Student: The target is an ArsR family transcriptional regulator from Bacteroidota: MIQIQELDPDRLDMAANMLKAIAHPMRIAILKHLEGGKKLTVTQIHELLGIEQSTTSHHLGILKDKGVLCSRREGKNTFYYLKHDVLSQMVDCLERCTCGE

The starting design is a 92-residue minibinder: HLSPGELAARKRRSENELLAIIMIILASLVRQVARGAPPDPKQLRALEKVYNALEEIANKDPEVKEMTARHLAEAKRDLDGYKRRVEAALAQ

Predicted structure:
Amino acid sequence: MIQIQELDPDRLDMAANMLKAIAHPMRIAILKHLEGGKKLTVTQIHELLGIEQSTTSHHLGILKDKGVLCSRREGKNTFYYLKHDVLSQMVDCLERCTCGE
Amino acid sequence: HLSPGELAARKRRSENELLAIIMIILASLVRQVARGAPPDPKQLRALEKVYNALEEIANKDPEVKEMTARHLAEAKRDLDGYKRRVEAALAQ
């Protein structure tokens, strides 16, 4: 678990930015679809959300850049997934300061 | 049997519950740091940034606000106490 007294201002800033990335209707819906260890492509996600693929890619990029999601290329497809559940992924990112793939 | 409206409301509630849990954890982190950290203006600004994000998000959805209200109030109290400690330290 996080050592609270060791959270410096830079990690708190990172936590705020992750929260802002998560707190968007389309992005929280994406996270709900990925819970339970699921991995999905942009095509699968945009179809589930009922929105355009370009908009879906935009949201996935924000979540990945802020360390909320991971991606892995398998053949011609890129799959997005939560390495852990959302809460565990957030805690892991804050503890390591190496969020991303 | 749920109507389409009832199904949509359940989905929205489930999404809001996930968001609220994340917000409660961050509110707890704000409290812990505010209680334990030495007075430091940079740390105060970082804590304020987290708290302001929590407040902004809660104000966008009444259901999220209801789920998080107590935790945000407690975090604000501890943050205000930390701010006073920082201000006192700077006055010396």
């Amino acid at each position: 678990m996080i050592q609270i007294q060791e959270l410096d201002p830079d990690r708190l800033d990172m936590a705020a930015n992750m929260l802002k990335a998560i707190a968007h209707p389309m992005r929280i819906a994406i996270l709900k679809h990925l819970e339970g260890g699921k991995k999905l492509t942009v095509t699968q996600i945009h179809e589930l959300l009922g929105i355009e693929q370009s908009t879906t890619s935009h949201h996935l990029g924000i979540l990945k850049d802020k360390g909320v999601l991971c991606s892995r290329r398998e053949g011609k497809n890129t799959f997005y997934y939560l390495k852990h559940d959302v809460l565990s992924q957030m805690v892991d990112c804050l503890e390591r300061c190496t969020c991303g793939e | 049997h749920l109507s389409p409206g009832e199904l949509a409301a359940r989905k929205r509630r489930s999404e809001n519950e996930l968001l609220a849990i994340i917000m409660i954890i961050l509110a707890s982190l704000v409290r812990q740091v505010a209680r334990g950290a030495p007075p430091d203006p940079k740390q105060l600004r970082a804590l304020e940034k987290v708290y302001n994000a929590l407040e902004e998000i809660a104000n966008k959805d009444p259901e999220v606000k209801e789920m998080t209200a107590r935790h945000l109030a407690e975090a604000k109290r501890d943050l205000d106490g930390y701010k006073r400690r920082v201000e006192a330290a700077l006055a010396q």

How does it sit?

Tutor: Every structure and outcome here is computed, not measured. Binder helix 1 lays L18, L19, I22 and L26 against a hydrophobic target surface that includes L19, A23, I28, V86, L87 and M90. Binder helix 2 follows the target from P9 to A23, with a salt bridge from binder K49 to target D13.

Student: Taking that design as the reference, does the binder substitution S14K help or hurt?

Tutor: It's predicted to hurt. S14, in helix 1, hydrogen-bonds to target K32. Lysine would put two positive charges close together, a plausible cause, though the mutant has no reliable pose to inspect.

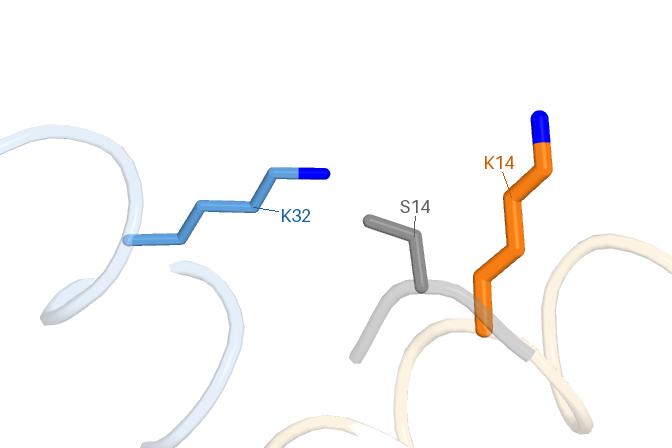
S14K beside target K32, with the old side chain gray, the new one orange and target residues blue. Throughout, dashed lines are the polar contacts of just the one model drawn; the description keeps to bonds found in a majority of the models.

Student: Is binding preserved with K11F+E15D?

Tutor: No, predicted binding is reduced. In helix 1, K11 grazes target H33, and E15 rests on target I28 and A29. The mutant can't be placed with confidence, so neither substitution can be singled out.

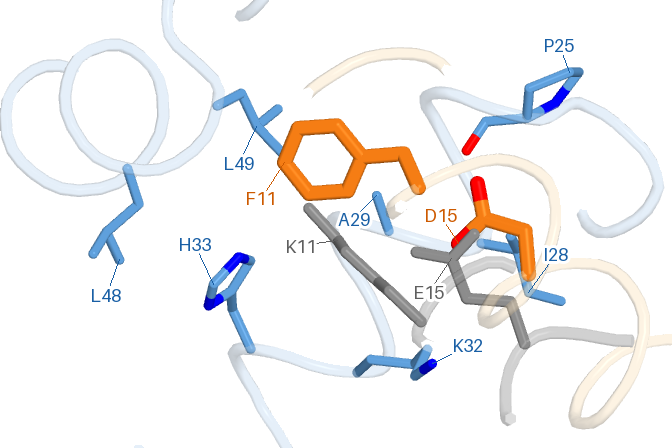
K11F+E15D near target I28, A29, K32 and H33.

Student: Where does Q43R land relative to the reference?

Tutor: Far above it in the predictions, so it becomes the reference. In helix 2, Q43 hydrogen-bonds to the backbone of target L7 and leans on P9. Arginine only skims target L7, P9 and L12, so the contacts don't explain the gain.

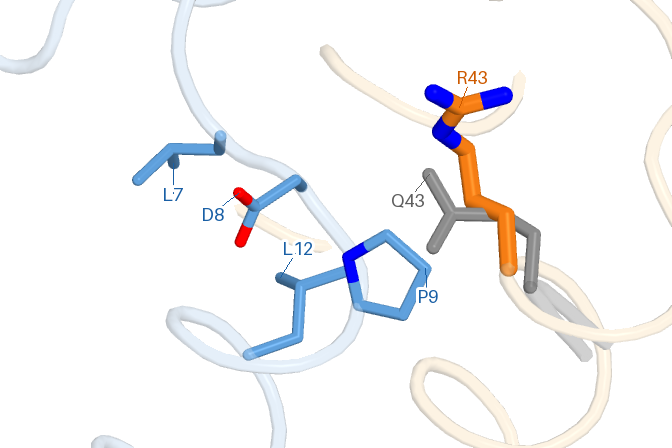
Q43R near target L7, D8, P9 and L12.

Student: Does Q32R help or hurt?

Tutor: It's predicted to help, and is carried forward. Both side chains lie against target I4 from helix 1, leaving no obvious change in contacts to credit.

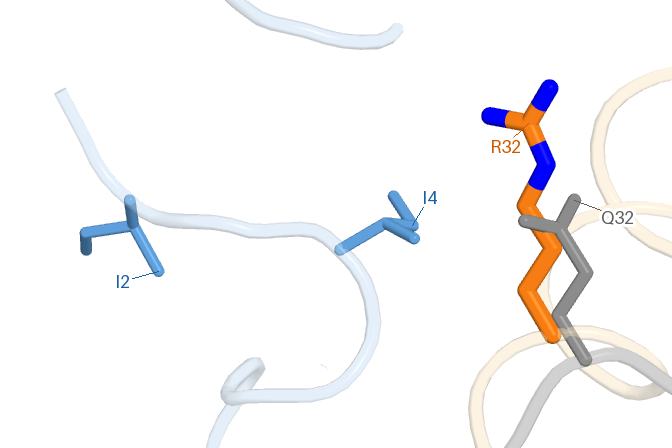
Q32R near target I2 and I4.

Student: Does binding survive L18I+K42M?

Tutor: Predicted binding falls sharply. In helix 1, isoleucine keeps leucine's contact with target K32 but loses I28. In helix 2, methionine stays on target P9 but drops lysine's salt bridge to D10. Binder E15, I22 and V33 also lose contacts. Isoleucine's branch near the backbone may fit poorly, but either substitution could be responsible.

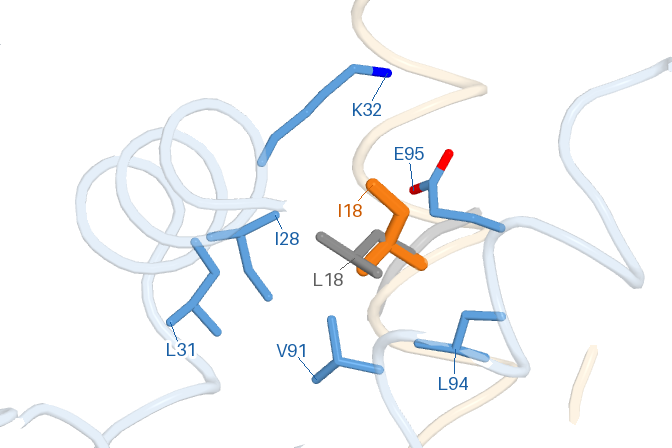
L18I near target I28, L31 and K32.

Student: Where does V33L land?

Tutor: Below the reference, as modelled. From helix 1, valine touches target L12, while leucine reaches I4 and L7 too. However, binder K49 loses its hydrogen bond to target N17, so the extra bulk may disturb the fit elsewhere.

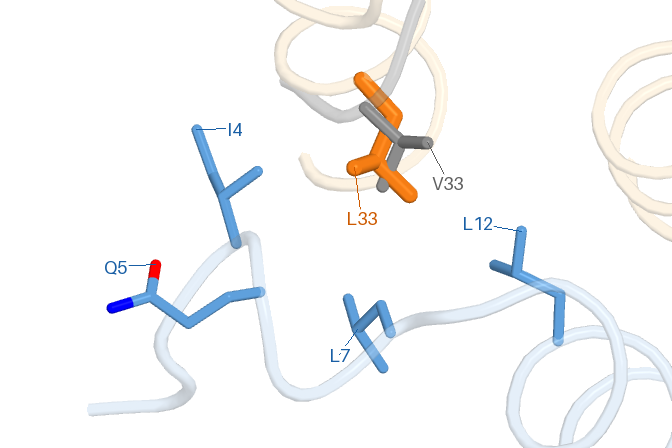
V33L near target I4, L7 and L12.

Student: Does L29I+K49N help or hurt?

Tutor: Neither, by prediction, so the reference stands. Position 29, in helix 1, keeps target I4 and adds M90. Asparagine hydrogen-bonds to target D13, giving up lysine's salt bridge there and its contacts with A16 and N17. Gains and losses may cancel, or both may be small.

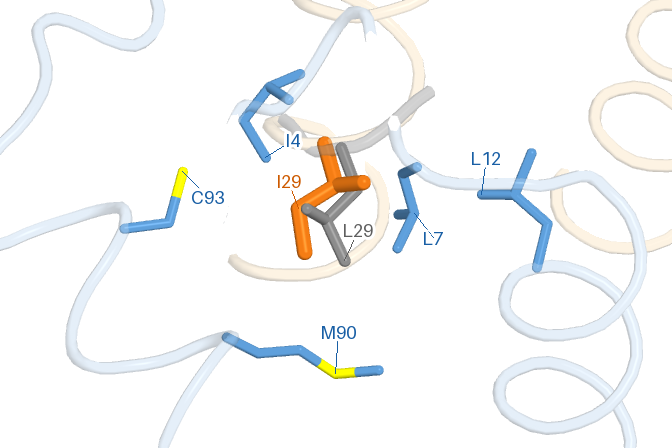
L29I near target I4, L7, L12 and M90.

Student: Is binding preserved with S14Q+D40I?

Tutor: Yes, predicted binding is essentially unchanged, and neither is kept. Glutamine only brushes target K32, where serine makes a hydrogen bond. Binder D40 sits in a loop, scarcely reaching target P9, and isoleucine finds no lasting partner.

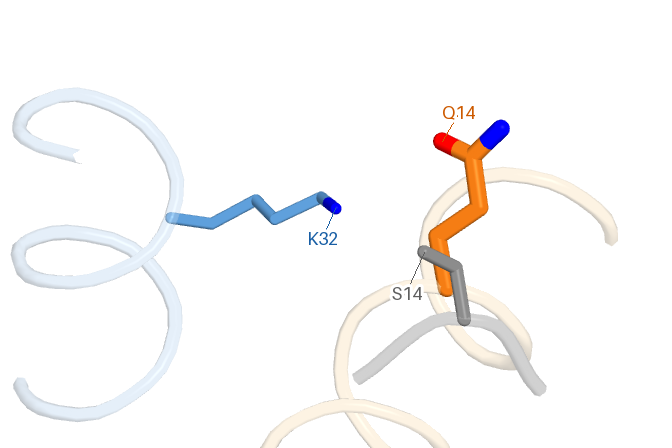
S14Q beside target K32.

Student: Where does I25F+L29I land?

Tutor: Above the reference in the predictions, and both are carried forward. In helix 1, I25 hardly reaches target V91, whereas phenylalanine spreads over L87, M90, V91 and L94. Position 29 trades target I4 for glancing contacts. The ring covering that hydrophobic patch is the likelier cause, though no mutant isolates it.

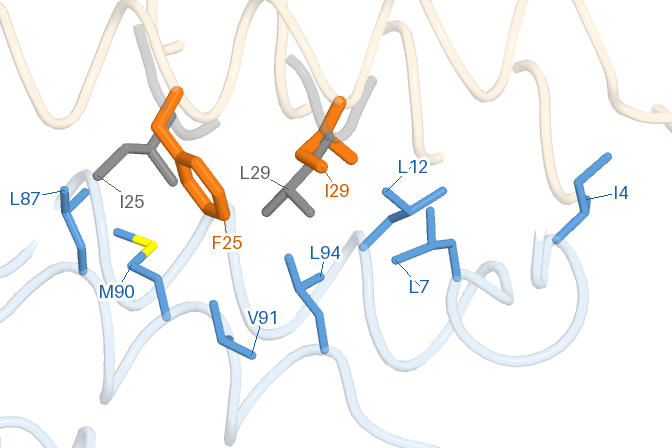
I25F+L29I near target I4, L87, M90, V91 and L94.

Student: Does E15W help or hurt?

Tutor: It's predicted to hurt badly. Glutamate lies on target I28 and A29, while tryptophan meets L31, K32, L82 and L87 in a shifted pose. Binder S14 loses its bond to target K32, and binder L19 leaves target A23. The large ring probably can't fit the original arrangement.

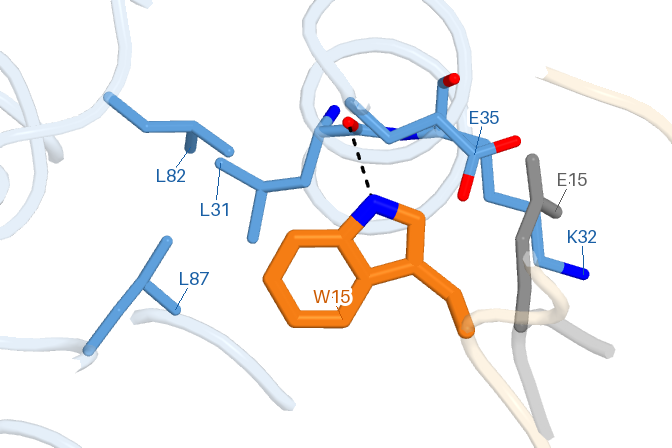
E15W near target L31, K32, L82 and L87, with the old binder laid onto the new pose.

Student: Is binding preserved with S14Q alone?

Tutor: Essentially yes, as computed, and the reference stays. The hydrogen bond to target K32 again fades to a light touch, while binder I22 gains target M90. That bond seems dispensable with this neutral replacement.

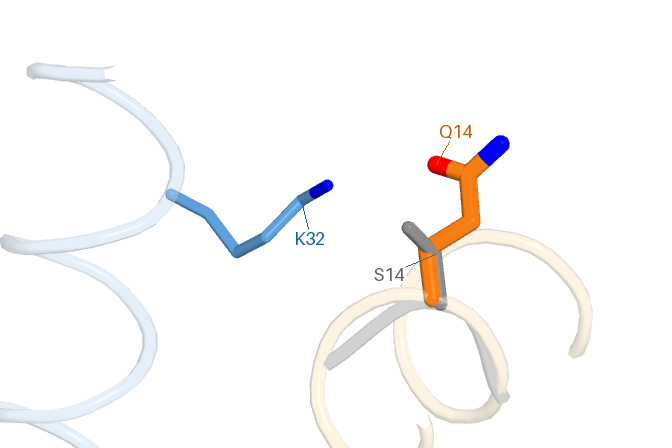
S14Q beside target K32.

Student: Where does L18Y+L19R land?

Tutor: Far below the reference, by prediction. Tyrosine retains the contacts with target I28 and K32. Binder L19 nestles against target A23 and I28, but arginine exchanges that for a hydrogen bond to the A23 backbone. Placing a charge on this nonpolar surface is probably costly, though tyrosine may contribute.

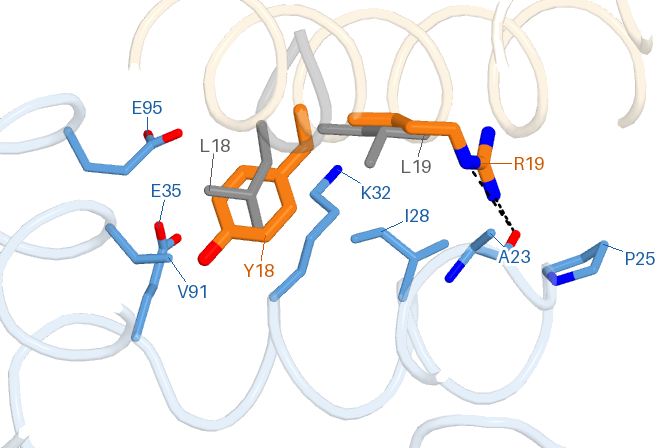
L18Y+L19R near target A23, I28 and K32.

Student: Does V33K help or hurt?

Tutor: It's expected to hurt greatly. In the current reference, valine sits against target L7, and the mutant gives no trustworthy pose. With leucine also worse, this spot seems to prefer a small nonpolar side chain.

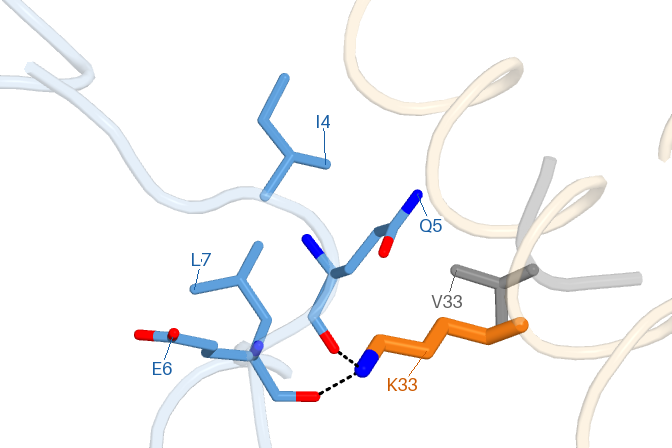
V33K near target I4, Q5, E6 and L7.

Student: Does binding hold with R43K?

Tutor: Yes, predicted binding is about the same, so arginine stays. Both skim target L7, P9 and L12, although binder K42 loses its salt bridge to target D10 in the mutant. Perhaps their shared positive charge suits this region, with target D10 and D13 nearby.

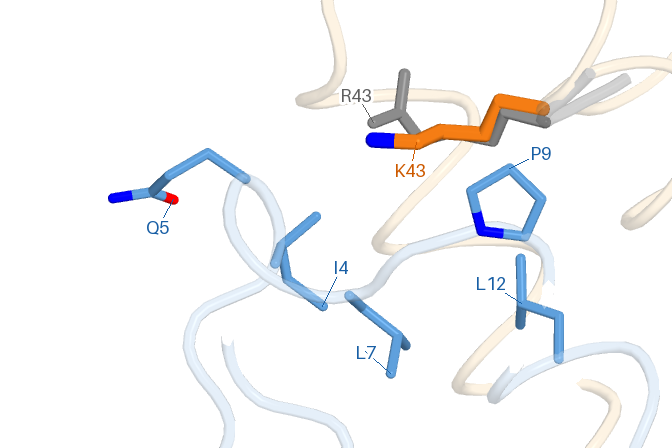
R43K near target Q5, L7, P9 and L12.

Student: Where does E15D+K49N land?

Tutor: On par in the predictions, and it isn't adopted. Aspartate keeps target I28, loses A29 and gains a salt bridge to K32. Asparagine again holds only a hydrogen bond to target D13. This casts suspicion on K11F in the earlier pair, although the backgrounds differ.

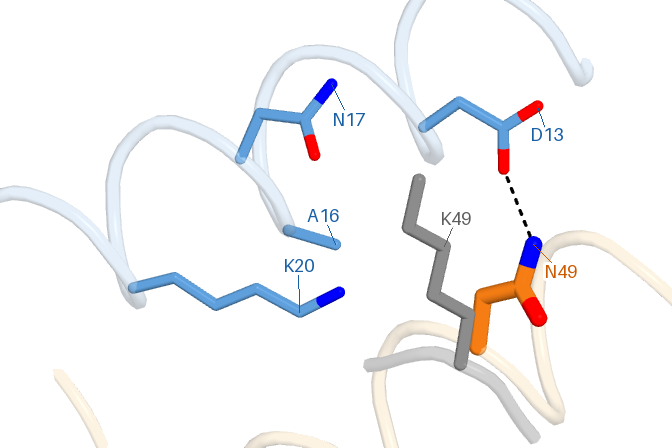
K49N near target D13, A16, N17 and K20.

Student: Does K42F help or hurt?

Tutor: Neither, as modelled, so lysine remains. Phenylalanine still covers target P9 but can't form the salt bridge to D10. That bridge appears to matter little, which points toward L18I in the L18I+K42M mutant, without proving it.

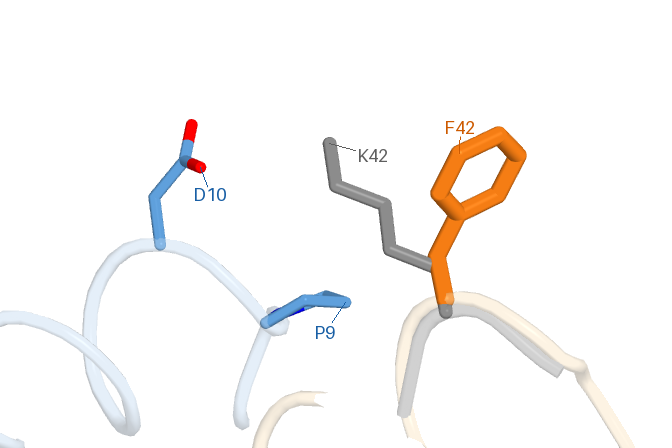
K42F near target P9 and D10.

Student: Is binding preserved with I29V+R43K?

Tutor: Yes, computed binding is much the same, and the reference holds. Valine settles on target L94, which isoleucine only grazes. Lysine now rests on target P9 and hydrogen-bonds to the backbone of Q5 and L7. These closer contacts bring no evident advantage.

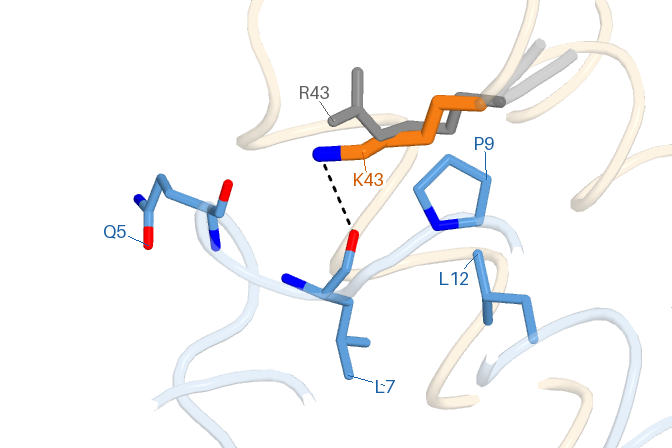
R43K near target Q5, L7, P9 and L12.

Student: Where does I21R+I57T land?

Tutor: Above the reference, by prediction, and both are kept. In helix 1, I21 only brushes target L87, while arginine forms a salt bridge to target E35, despite the positive K32 nearby. In helix 2, threonine keeps target A23 but loses L19. Binder L18, I22 and V33 gain contacts, while F25 loses target M90. The new bridge may explain the gain, but the substitutions aren't separated.

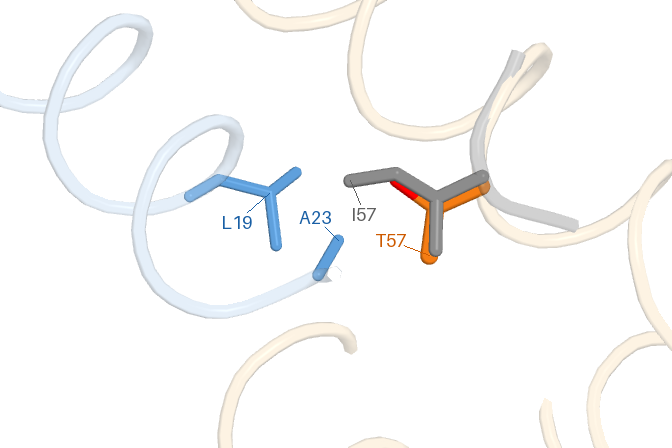
I57T near target L19 and A23.

Student: Which design is best overall?

Tutor: The one carrying I21R+I25F+L29I+Q32R+Q43R+I57T, which ranks far above the start and has a confidently predicted interface: HLSPGELAARKRRSENELLARIMIFLASIVRRVARGAPPDPKRLRALEKVYNALEETANKDPEVKEMTARHLAEAKRDLDGYKRRVEAALAQ

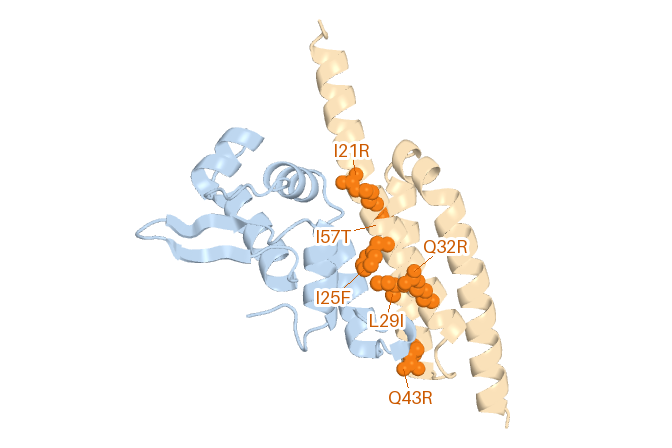
The final complex, with the target pale blue, the binder pale orange and side chains that differ from the start as orange spheres.

Student: What does this target want from a binder?

Tutor: The predictions favor a hydrophobic face on helix 1: leucines at 18 and 19 against target I28 and A23, I22 and L26 toward target M90, phenylalanine at 25 over target L87 and V91, and a small valine at 33. On helix 2, binder A46, L47, V50 and L54 cover target P9, L12, A16 and L19, though no mutant tests them.

Around that core, they favor arginine or lysine at binder position 43, arginine at 32, and probably arginine at 21, facing target E35. Binder positions 29, 42 and 49 appear more tolerant. They disfavor lysine at 14 or 33, leucine at 33, tryptophan at 15, and the paired substitutions that replace binder L18 or L19.